Substitutions in a minibinder against the exodeoxyribonuclease 7 small subunit

The starting design is an 84-residue minibinder that lays two helices against the helices of its target, the exodeoxyribonuclease 7 small subunit from Actinomycetes. Every structure and every effect on binding here comes from computational prediction, and none is measured.

Target sequence: MSTPEPTAEPTQTYEQAREELADVVRRLEAGGLTLEESLALWERGEQLAELCQHWLDRARERLAAAAPTDD

Starting binder sequence: DEEEEESSSERAKRKLLILAYRLLRELKILKRIVRRMLAAIDADEDADSDEERARQKAYLKGLLKRLDKKEDKMEDMIEDVENQ

Predicted structure:
């Protein structure tokens, strides 16, 4: 049983997360935040970085599977 | 003869490297900001008398370690992909 999913947009999900991460970084660098605001952005930034890294790991695994070299 | 077109695998490799380097750049910037915040807290802190600041410092130290691991993993991934 297979259910075809239109998941042809993993790079769009990655790009959205990476852009949000860049925005988090820019806001933190600009300063002027309360301590609580900064901590929330740190948490969000870590979550986004982990999401981005996870997507890249999956992409690398697909790349390795699609381009096998002779043993 | 140089008319050989880039394979689907080679295009995917190049795209993956571009995306990986973009993430790596953001990680490096984020680490730098975290280090600056840690330095600011250390310079202006009496850790024994301010539990809230001590907790923030511990959180940021942990975050820096986790970002370091993410950065190392990204660098390893880039090397792996480039050697393929």
């Amino acid at each position: 049983m297979s259910t075809p999913e239109p998941t042809a947009e993993p790079t769009q999900t990655y790009e959205q997360a990476r852009e949000e991460l860049a925005d988090v970084v820019r806001r933190l660098e600009a300063g002027g935040l309360t301590l609580e605001e900064s901590l929330a952005l740190w948490e969000r930034g870590e979550q986004l970085a982990e999401l981005c890294q996870h997507w890249l790991d999956r992409a690398r695994e697909r790349l390795a599977a699609a381009a096998p070299t002779d043993d | 003869d140089e008319e050989e077109e880039e394979s689907s695998s080679e295009r995917a490799k190049r795209k993956l490297l571009i995306l990986a380097y973009r993430l790596l750049r953001e990680l490096k910037i984020l680490k730098r900001i975290v280090r600056r915040m840690l330095a600011a807290i250390d310079a202006d802190e009496d850790a024994d008398s301010d539990e809230e600041r001590a907790r923030q410092k511990a959180y940021l130290k942990g975050l820096l370690k986790r970002l370091d691991k993410k950065e190392d993993k990204m660098e390893d991934m880039i090397e792996d992909v480039e050697n393929q």

The binder's first helix runs from Lys13, against target Leu63, past Leu23, against target Cys52, Gln53 and Leu56, to Leu30, Ile33 and Val34, which gather around target Trp42. The second helix returns along an acidic stretch, pairing binder Arg66 with target Glu46 and binder Lys73 with target Asp57. Each variant is built on the best design so far, the incumbent, and all substitutions are in the binder.

1. Predicted consequence of phenylalanine in place of Ser9: strengthened binding. The serine, on the first helix, only grazes target Leu63, whereas the ring lies against target Leu63, Ala66, Ala67 and Pro68. Covering this nonpolar patch probably explains the gain, though contacts also appear elsewhere, including binder Met37 against target Trp42. This variant becomes the incumbent.

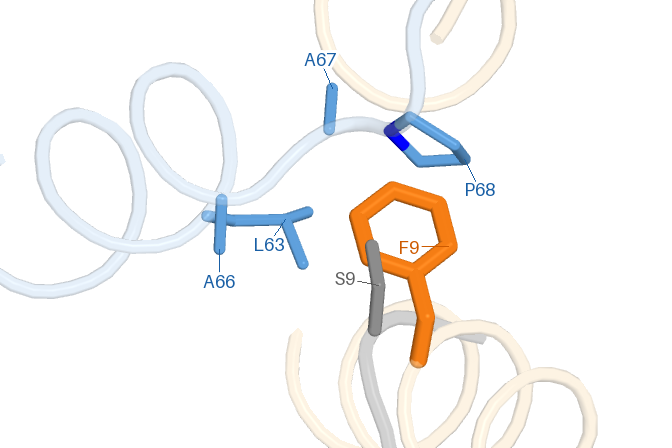
Phenylalanine in place of Ser9, with the old side chain gray, the new one orange, and target Leu63, Ala66, Ala67 and Pro68 blue. Dashes in these pictures mark polar contacts in a single prediction; the discussion ignores those that don't recur across predictions.

2. Engineered into the incumbent, glycine in place of Leu23 and methionine in place of Gln84 are predicted to preserve binding. Glycine gives up the leucine's packing against target Cys52, Gln53 and Leu56 and makes a backbone hydrogen bond to target Tyr14. At the binder's tail, methionine keeps the contact with target Ala64 and adds target Leu63. A loss and a gain may be cancelling, and the incumbent stays.

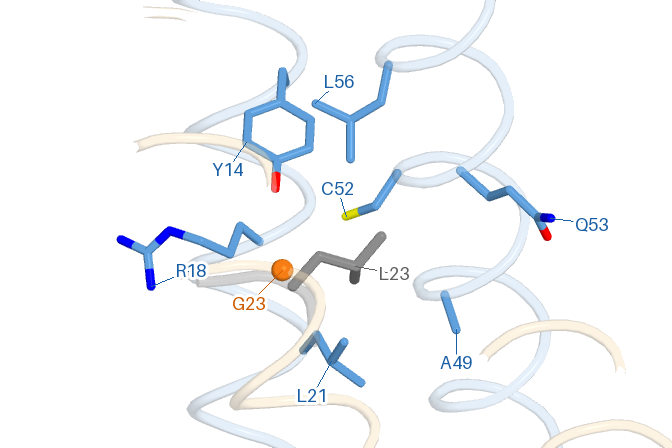
Glycine in place of Leu23, with target Tyr14, Cys52, Gln53 and Leu56.

3. Expected effect on affinity of leucine in place of Ala12 plus methionine in place of binder Leu63: detrimental. The new leucine reaches target Arg62 and Leu63, where alanine hardly makes contact. On the second helix, methionine keeps target Trp42 but loses target Glu46. That loss could be the cost, although neither substitution is tested alone. Both are discarded.

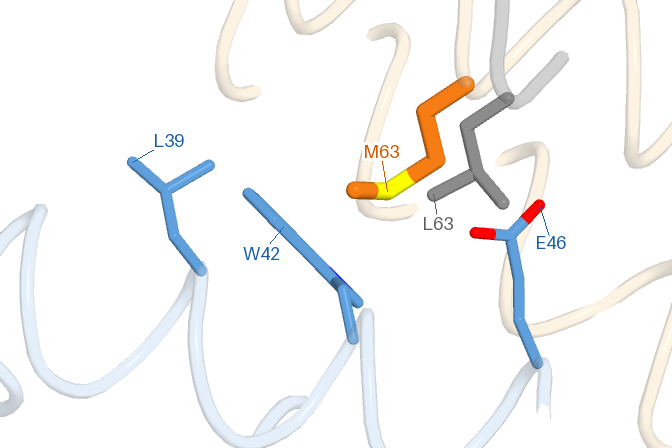
Methionine in place of binder Leu63, with target Leu39, Trp42 and Glu46.

4. With phenylalanine in place of Tyr59 and valine in place of binder Leu63, affinity is estimated to be close to the incumbent's. Phenylalanine stays on target Leu39 and adds target Trp42, while valine, though smaller than leucine, still meets target Trp42 and Glu46. These conservative changes seem to cover much the same surface, and neither is adopted.

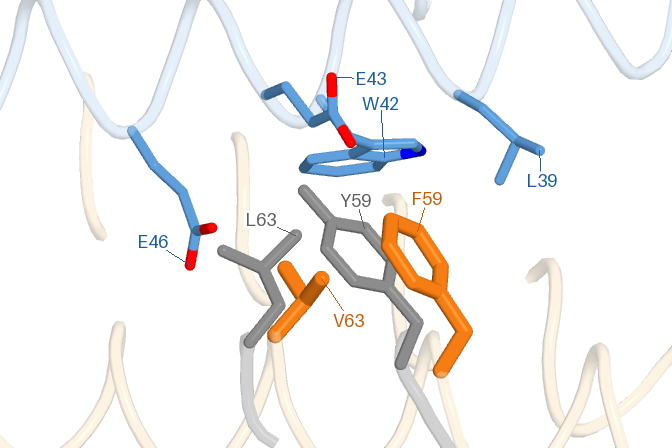
Phenylalanine in place of Tyr59 and valine in place of binder Leu63, with target Leu39, Trp42, Glu43 and Glu46.

5. If we introduce isoleucine in place of Val34, the prediction is steady binding. Both branched side chains rest against target Trp42 from the first helix. The extra carbon finds no new partner, which may be why it adds nothing, and valine stays.

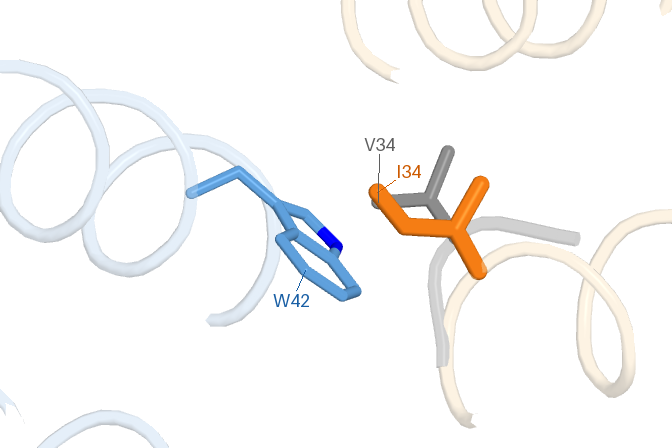
Isoleucine in place of Val34, beside target Trp42.

6. The variant with aspartate in place of Leu30 and glutamine in place of Lys73 is one to drop, as it is predicted to bind worse. Leucine sits against target Val25 in the incumbent, while aspartate meets target Trp42 instead. Binder position 73 only brushes target Gln53 with either side chain. The likelier culprit is therefore the aspartate, since stripping water from a carboxylate in nonpolar surroundings is costly.

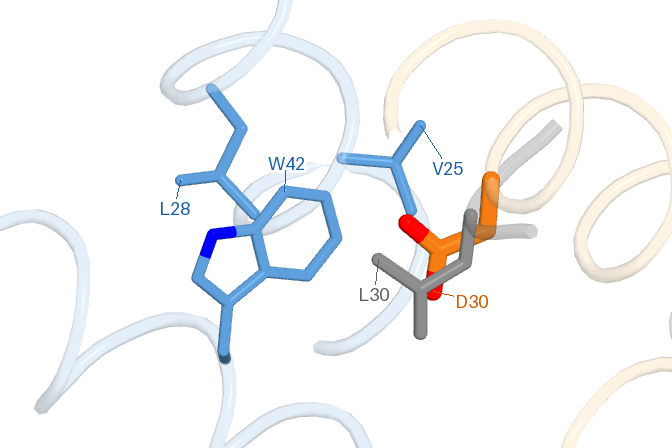
Aspartate in place of Leu30, with target Val25, Leu28 and Trp42.

7. Modelled consequence of tyrosine in place of Arg66: weakened binding. Arginine both lies against target Glu46 and forms a salt bridge with it. Tyrosine keeps the packing and donates a hydrogen bond to target Glu50, but carries no charge. A neutral hydrogen bond seems a poor trade for an ion pair on this acidic surface, so arginine is retained.

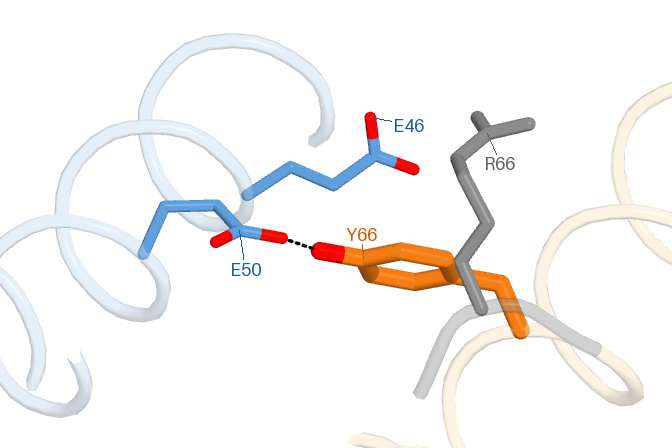
Tyrosine in place of Arg66, with target Glu46 and Glu50.

8. Built into the incumbent, alanine in place of Leu19 and methionine in place of Gln84 tighten predicted binding. Alanine keeps the packing and backbone hydrogen bond with target Tyr14 but lets go of target Trp55, and nearby binder Leu16 gains target Leu56. Methionine again spans target Leu63 and Ala64. The smaller residue may let the first helix settle, or methionine may supply a benefit that the glycine masked in variant 2. Both are carried forward in the new incumbent.

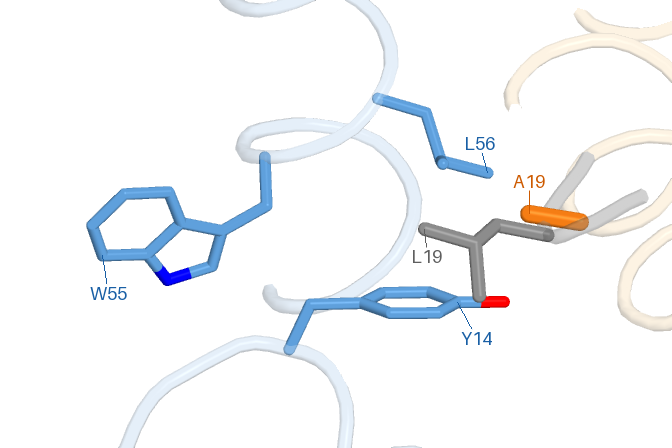
Alanine in place of Leu19, with target Tyr14, Trp55 and Leu56.

9. Effect on affinity of tyrosine in place of Phe9 plus glutamine in place of Leu16: none expected. Tyrosine holds target Leu63 and Ala67 and extends to target Ala66 and Pro68. Glutamine exchanges packing on target Leu56 for a hydrogen bond to its backbone, keeps target Ala59 and Arg60, and adds target Leu63. Some polarity seems acceptable while this surface stays covered. The incumbent is unchanged.

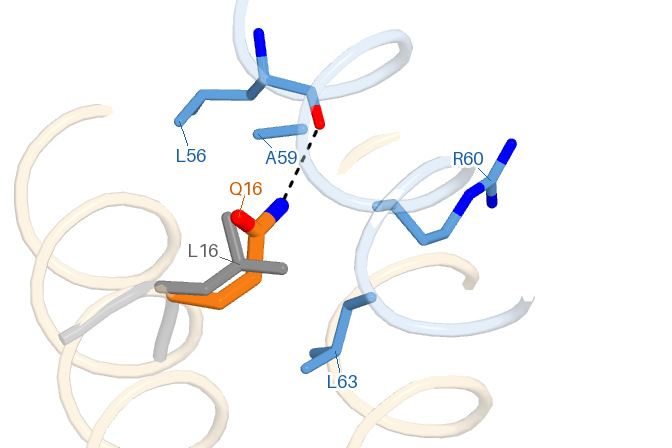
Glutamine in place of Leu16, with target Leu56, Ala59, Arg60 and Leu63.

10. With phenylalanine in place of Lys13 and tyrosine in place of Ile29, affinity is estimated to be lower than the incumbent's. Binder position 13 still touches target Leu63 and position 29 still touches target Val25, so the contacts do not explain the decline. Neither ring gains a partner for its bulk, and both are left behind.

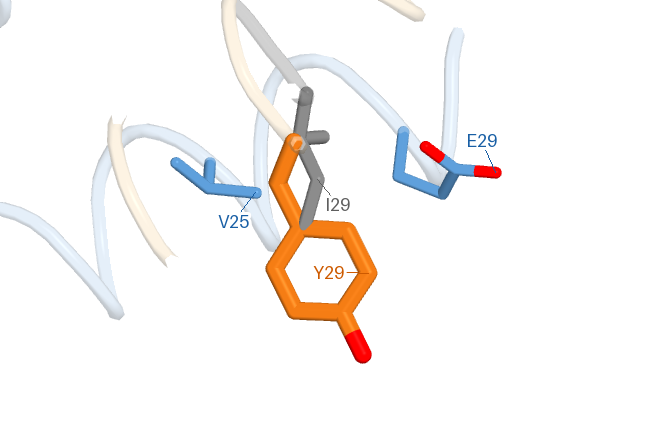
Tyrosine in place of Ile29, with target Val25 and Glu29.

11. If we introduce glutamine in place of Phe9 and isoleucine in place of Leu23, computed binding holds steady. Glutamine keeps target Ala67 but loses target Leu63. Isoleucine keeps target Cys52 while trading target Ala49, Gln53 and Leu56 for Tyr14 and Arg18. The new packing may make up for the old, but the pair is not taken forward.

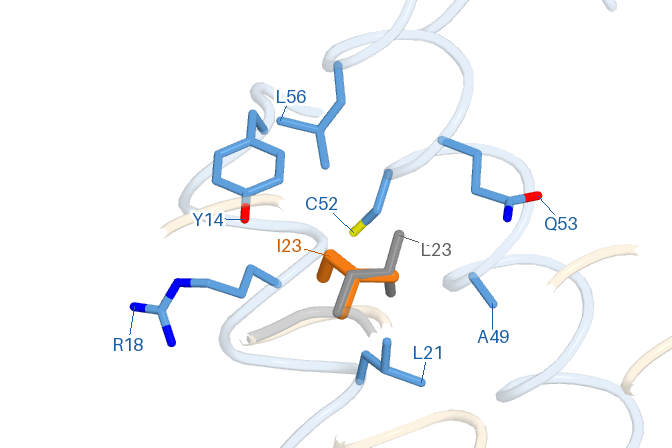
Isoleucine in place of Leu23, with target Tyr14, Arg18, Ala49, Cys52, Gln53 and Leu56.

12. The variant with methionine in place of Gln56 and leucine in place of Met77 shows no predicted gain or loss. The new methionine keeps target Leu35 and adds target Leu39. Farther along the second helix, leucine keeps target Leu56 and Arg60 but loses target Asp57. These small shifts may offset each other, and the incumbent stands.

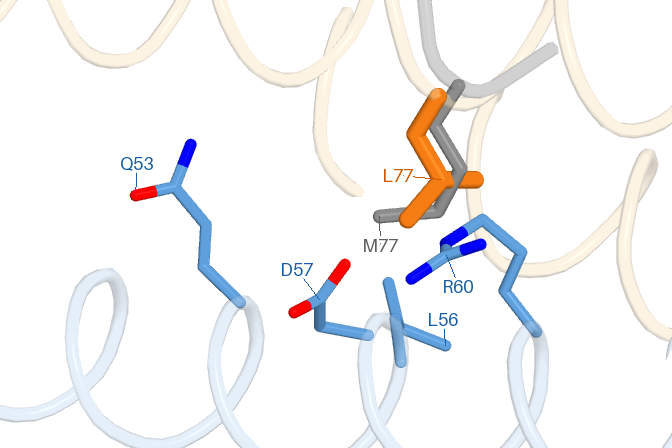
Leucine in place of Met77, with target Leu56, Asp57 and Arg60.

13. Predicted consequence of glycine in place of Glu6 and lysine in place of Tyr59: preserved binding. Binder position 6 lies in a loop with no lasting target contact either way. Lysine leans on target Leu39 as tyrosine does, presumably through its hydrocarbon stem, which suggests that a ring is optional there. Neither substitution is kept.

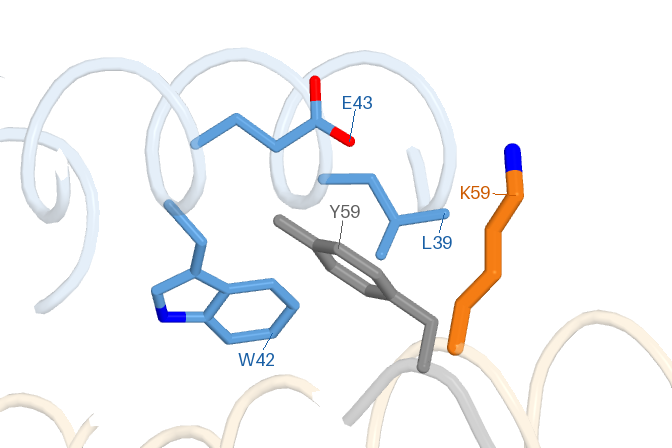
Lysine in place of Tyr59, with target Leu39, Trp42 and Glu43.

14. Engineered into the incumbent, lysine in place of binder Leu63 and isoleucine in place of Met77 are predicted to tighten binding. Lysine retains the packing against target Trp42 and Glu46 and adds a salt bridge to that glutamate. Isoleucine keeps target Asp57 and Arg60 but releases target Leu56. A nonpolar stem with a charged tip plausibly suits the border between tryptophan and acid, although lysine's share of the gain is not isolated. This variant becomes the incumbent.

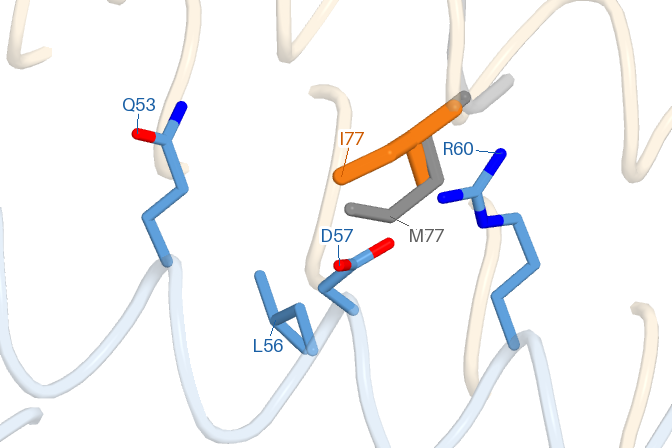
Isoleucine in place of Met77, with target Leu56, Asp57 and Arg60.

15. Effect on affinity of tyrosine in place of Glu26 plus methionine in place of Lys70: none expected. Tyrosine keeps target Leu21 and Val25 and adds target Ala22. Methionine forfeits the salt bridge to target Glu50 but lies along target Ala49, Glu50 and Gln53, keeping the backbone hydrogen bond to Gln53. Binder Arg66 now pairs with target Glu50, perhaps compensating. The incumbent stays.

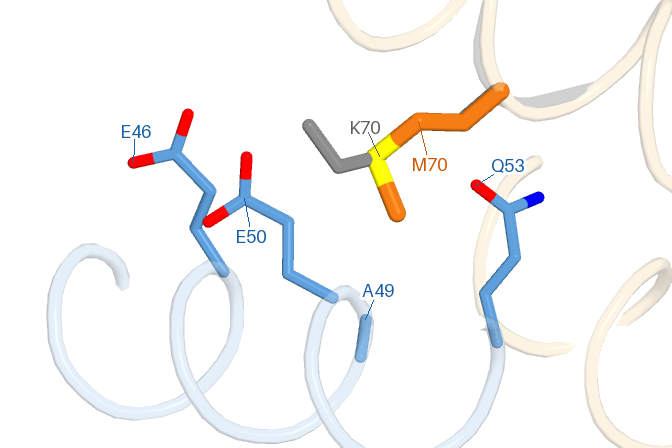
Methionine in place of Lys70, with target Ala49, Glu50 and Gln53.

16. With alanine in place of Phe9 and valine in place of Leu30, estimated affinity is below the incumbent's. Alanine loses target Ala66 and Ala67 and scarcely reaches target Leu63, much like the original serine. Valine touches target Val25 and Trp42 but lacks the leucine's backbone hydrogen bond to Trp42. Uncovering the patch from variant 1 is a reasonable explanation, though valine may contribute. Both are rejected.

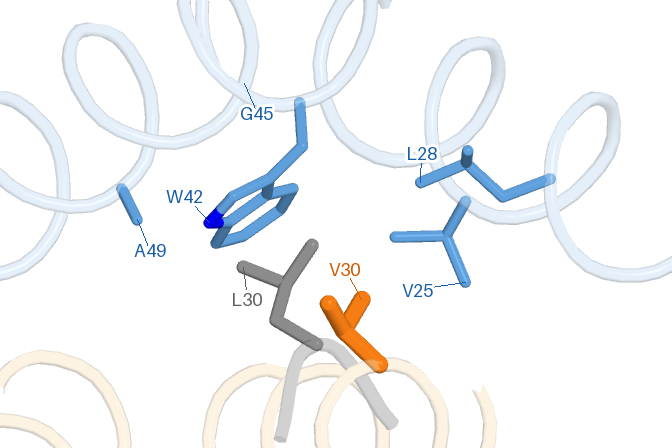
Valine in place of Leu30, with target Val25, Leu28 and Trp42.

17. If we introduce tyrosine in place of Glu26 on its own, we expect steady binding. The ring again adds target Ala22 to the glutamate's contacts with target Leu21 and Val25, so wider contact need not improve a design. The result also suggests that the methionine in variant 15 is roughly neutral. Glutamate remains.

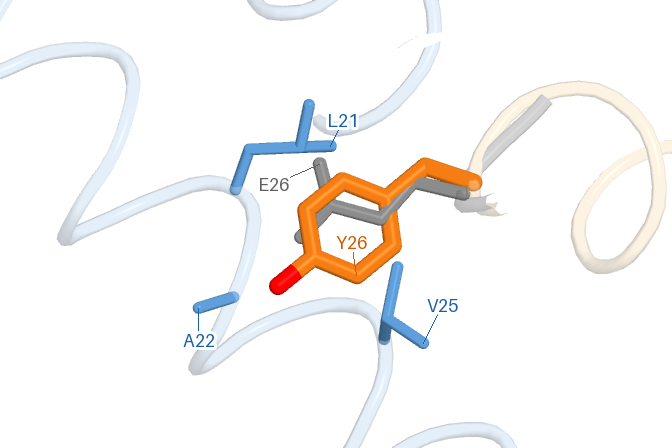
Tyrosine in place of Glu26, with target Leu21, Ala22 and Val25.

The best design overall is variant 14, with phenylalanine in place of Ser9, alanine in place of Leu19, lysine in place of Leu63, isoleucine in place of Met77 and methionine in place of Gln84. It is predicted to bind far better than the starting design, and its interface is modelled with confidence.

Final binder sequence: DEEEEESSFERAKRKLLIAAYRLLRELKILKRIVRRMLAAIDADEDADSDEERARQKAYLKGKLKRLDKKEDKMEDIIEDVENM

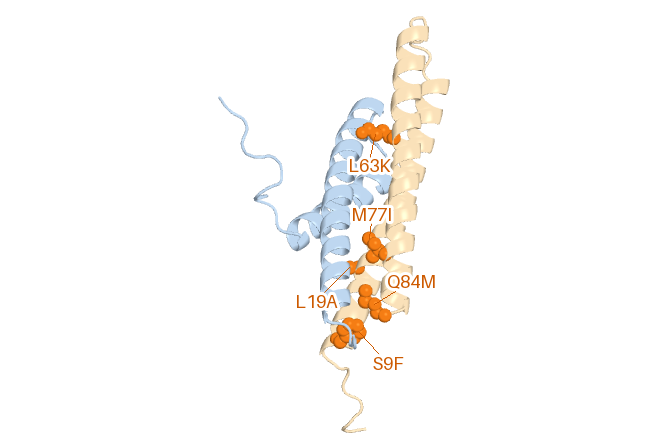
The final complex, with the target pale blue, the binder pale orange, and side chains that differ from the start as orange spheres.

For this target, the predictions favor a side chain at binder position 9 long enough to reach the nonpolar patch around target Ala67. Phenylalanine there is the only substitution that helps in isolation, while tyrosine and glutamine are tolerated in paired variants. Binder Leu16 and Leu23 cover the surface around target Leu56, and the nonpolar binder residues Leu30, Ile33, Val34, Met37 and Leu67 surround target Trp42. A small residue at binder position 19 is favored together with methionine at 84, as is lysine at 63 together with isoleucine at 77.

Around that core, the best model matches charges: binder Lys63, Lys70, Lys73 and Arg32 pair with target Glu46, Glu50, Asp57 and Glu29 respectively, and binder Asp80 pairs with target Arg60. The predictions argue against tyrosine in place of Arg66. With less certainty, because the substitutions come in pairs, they also disfavor an acid at binder position 30, alanine at 9 with valine at 30, aromatic rings at both 13 and 29, and leucine at 12 with methionine at 63.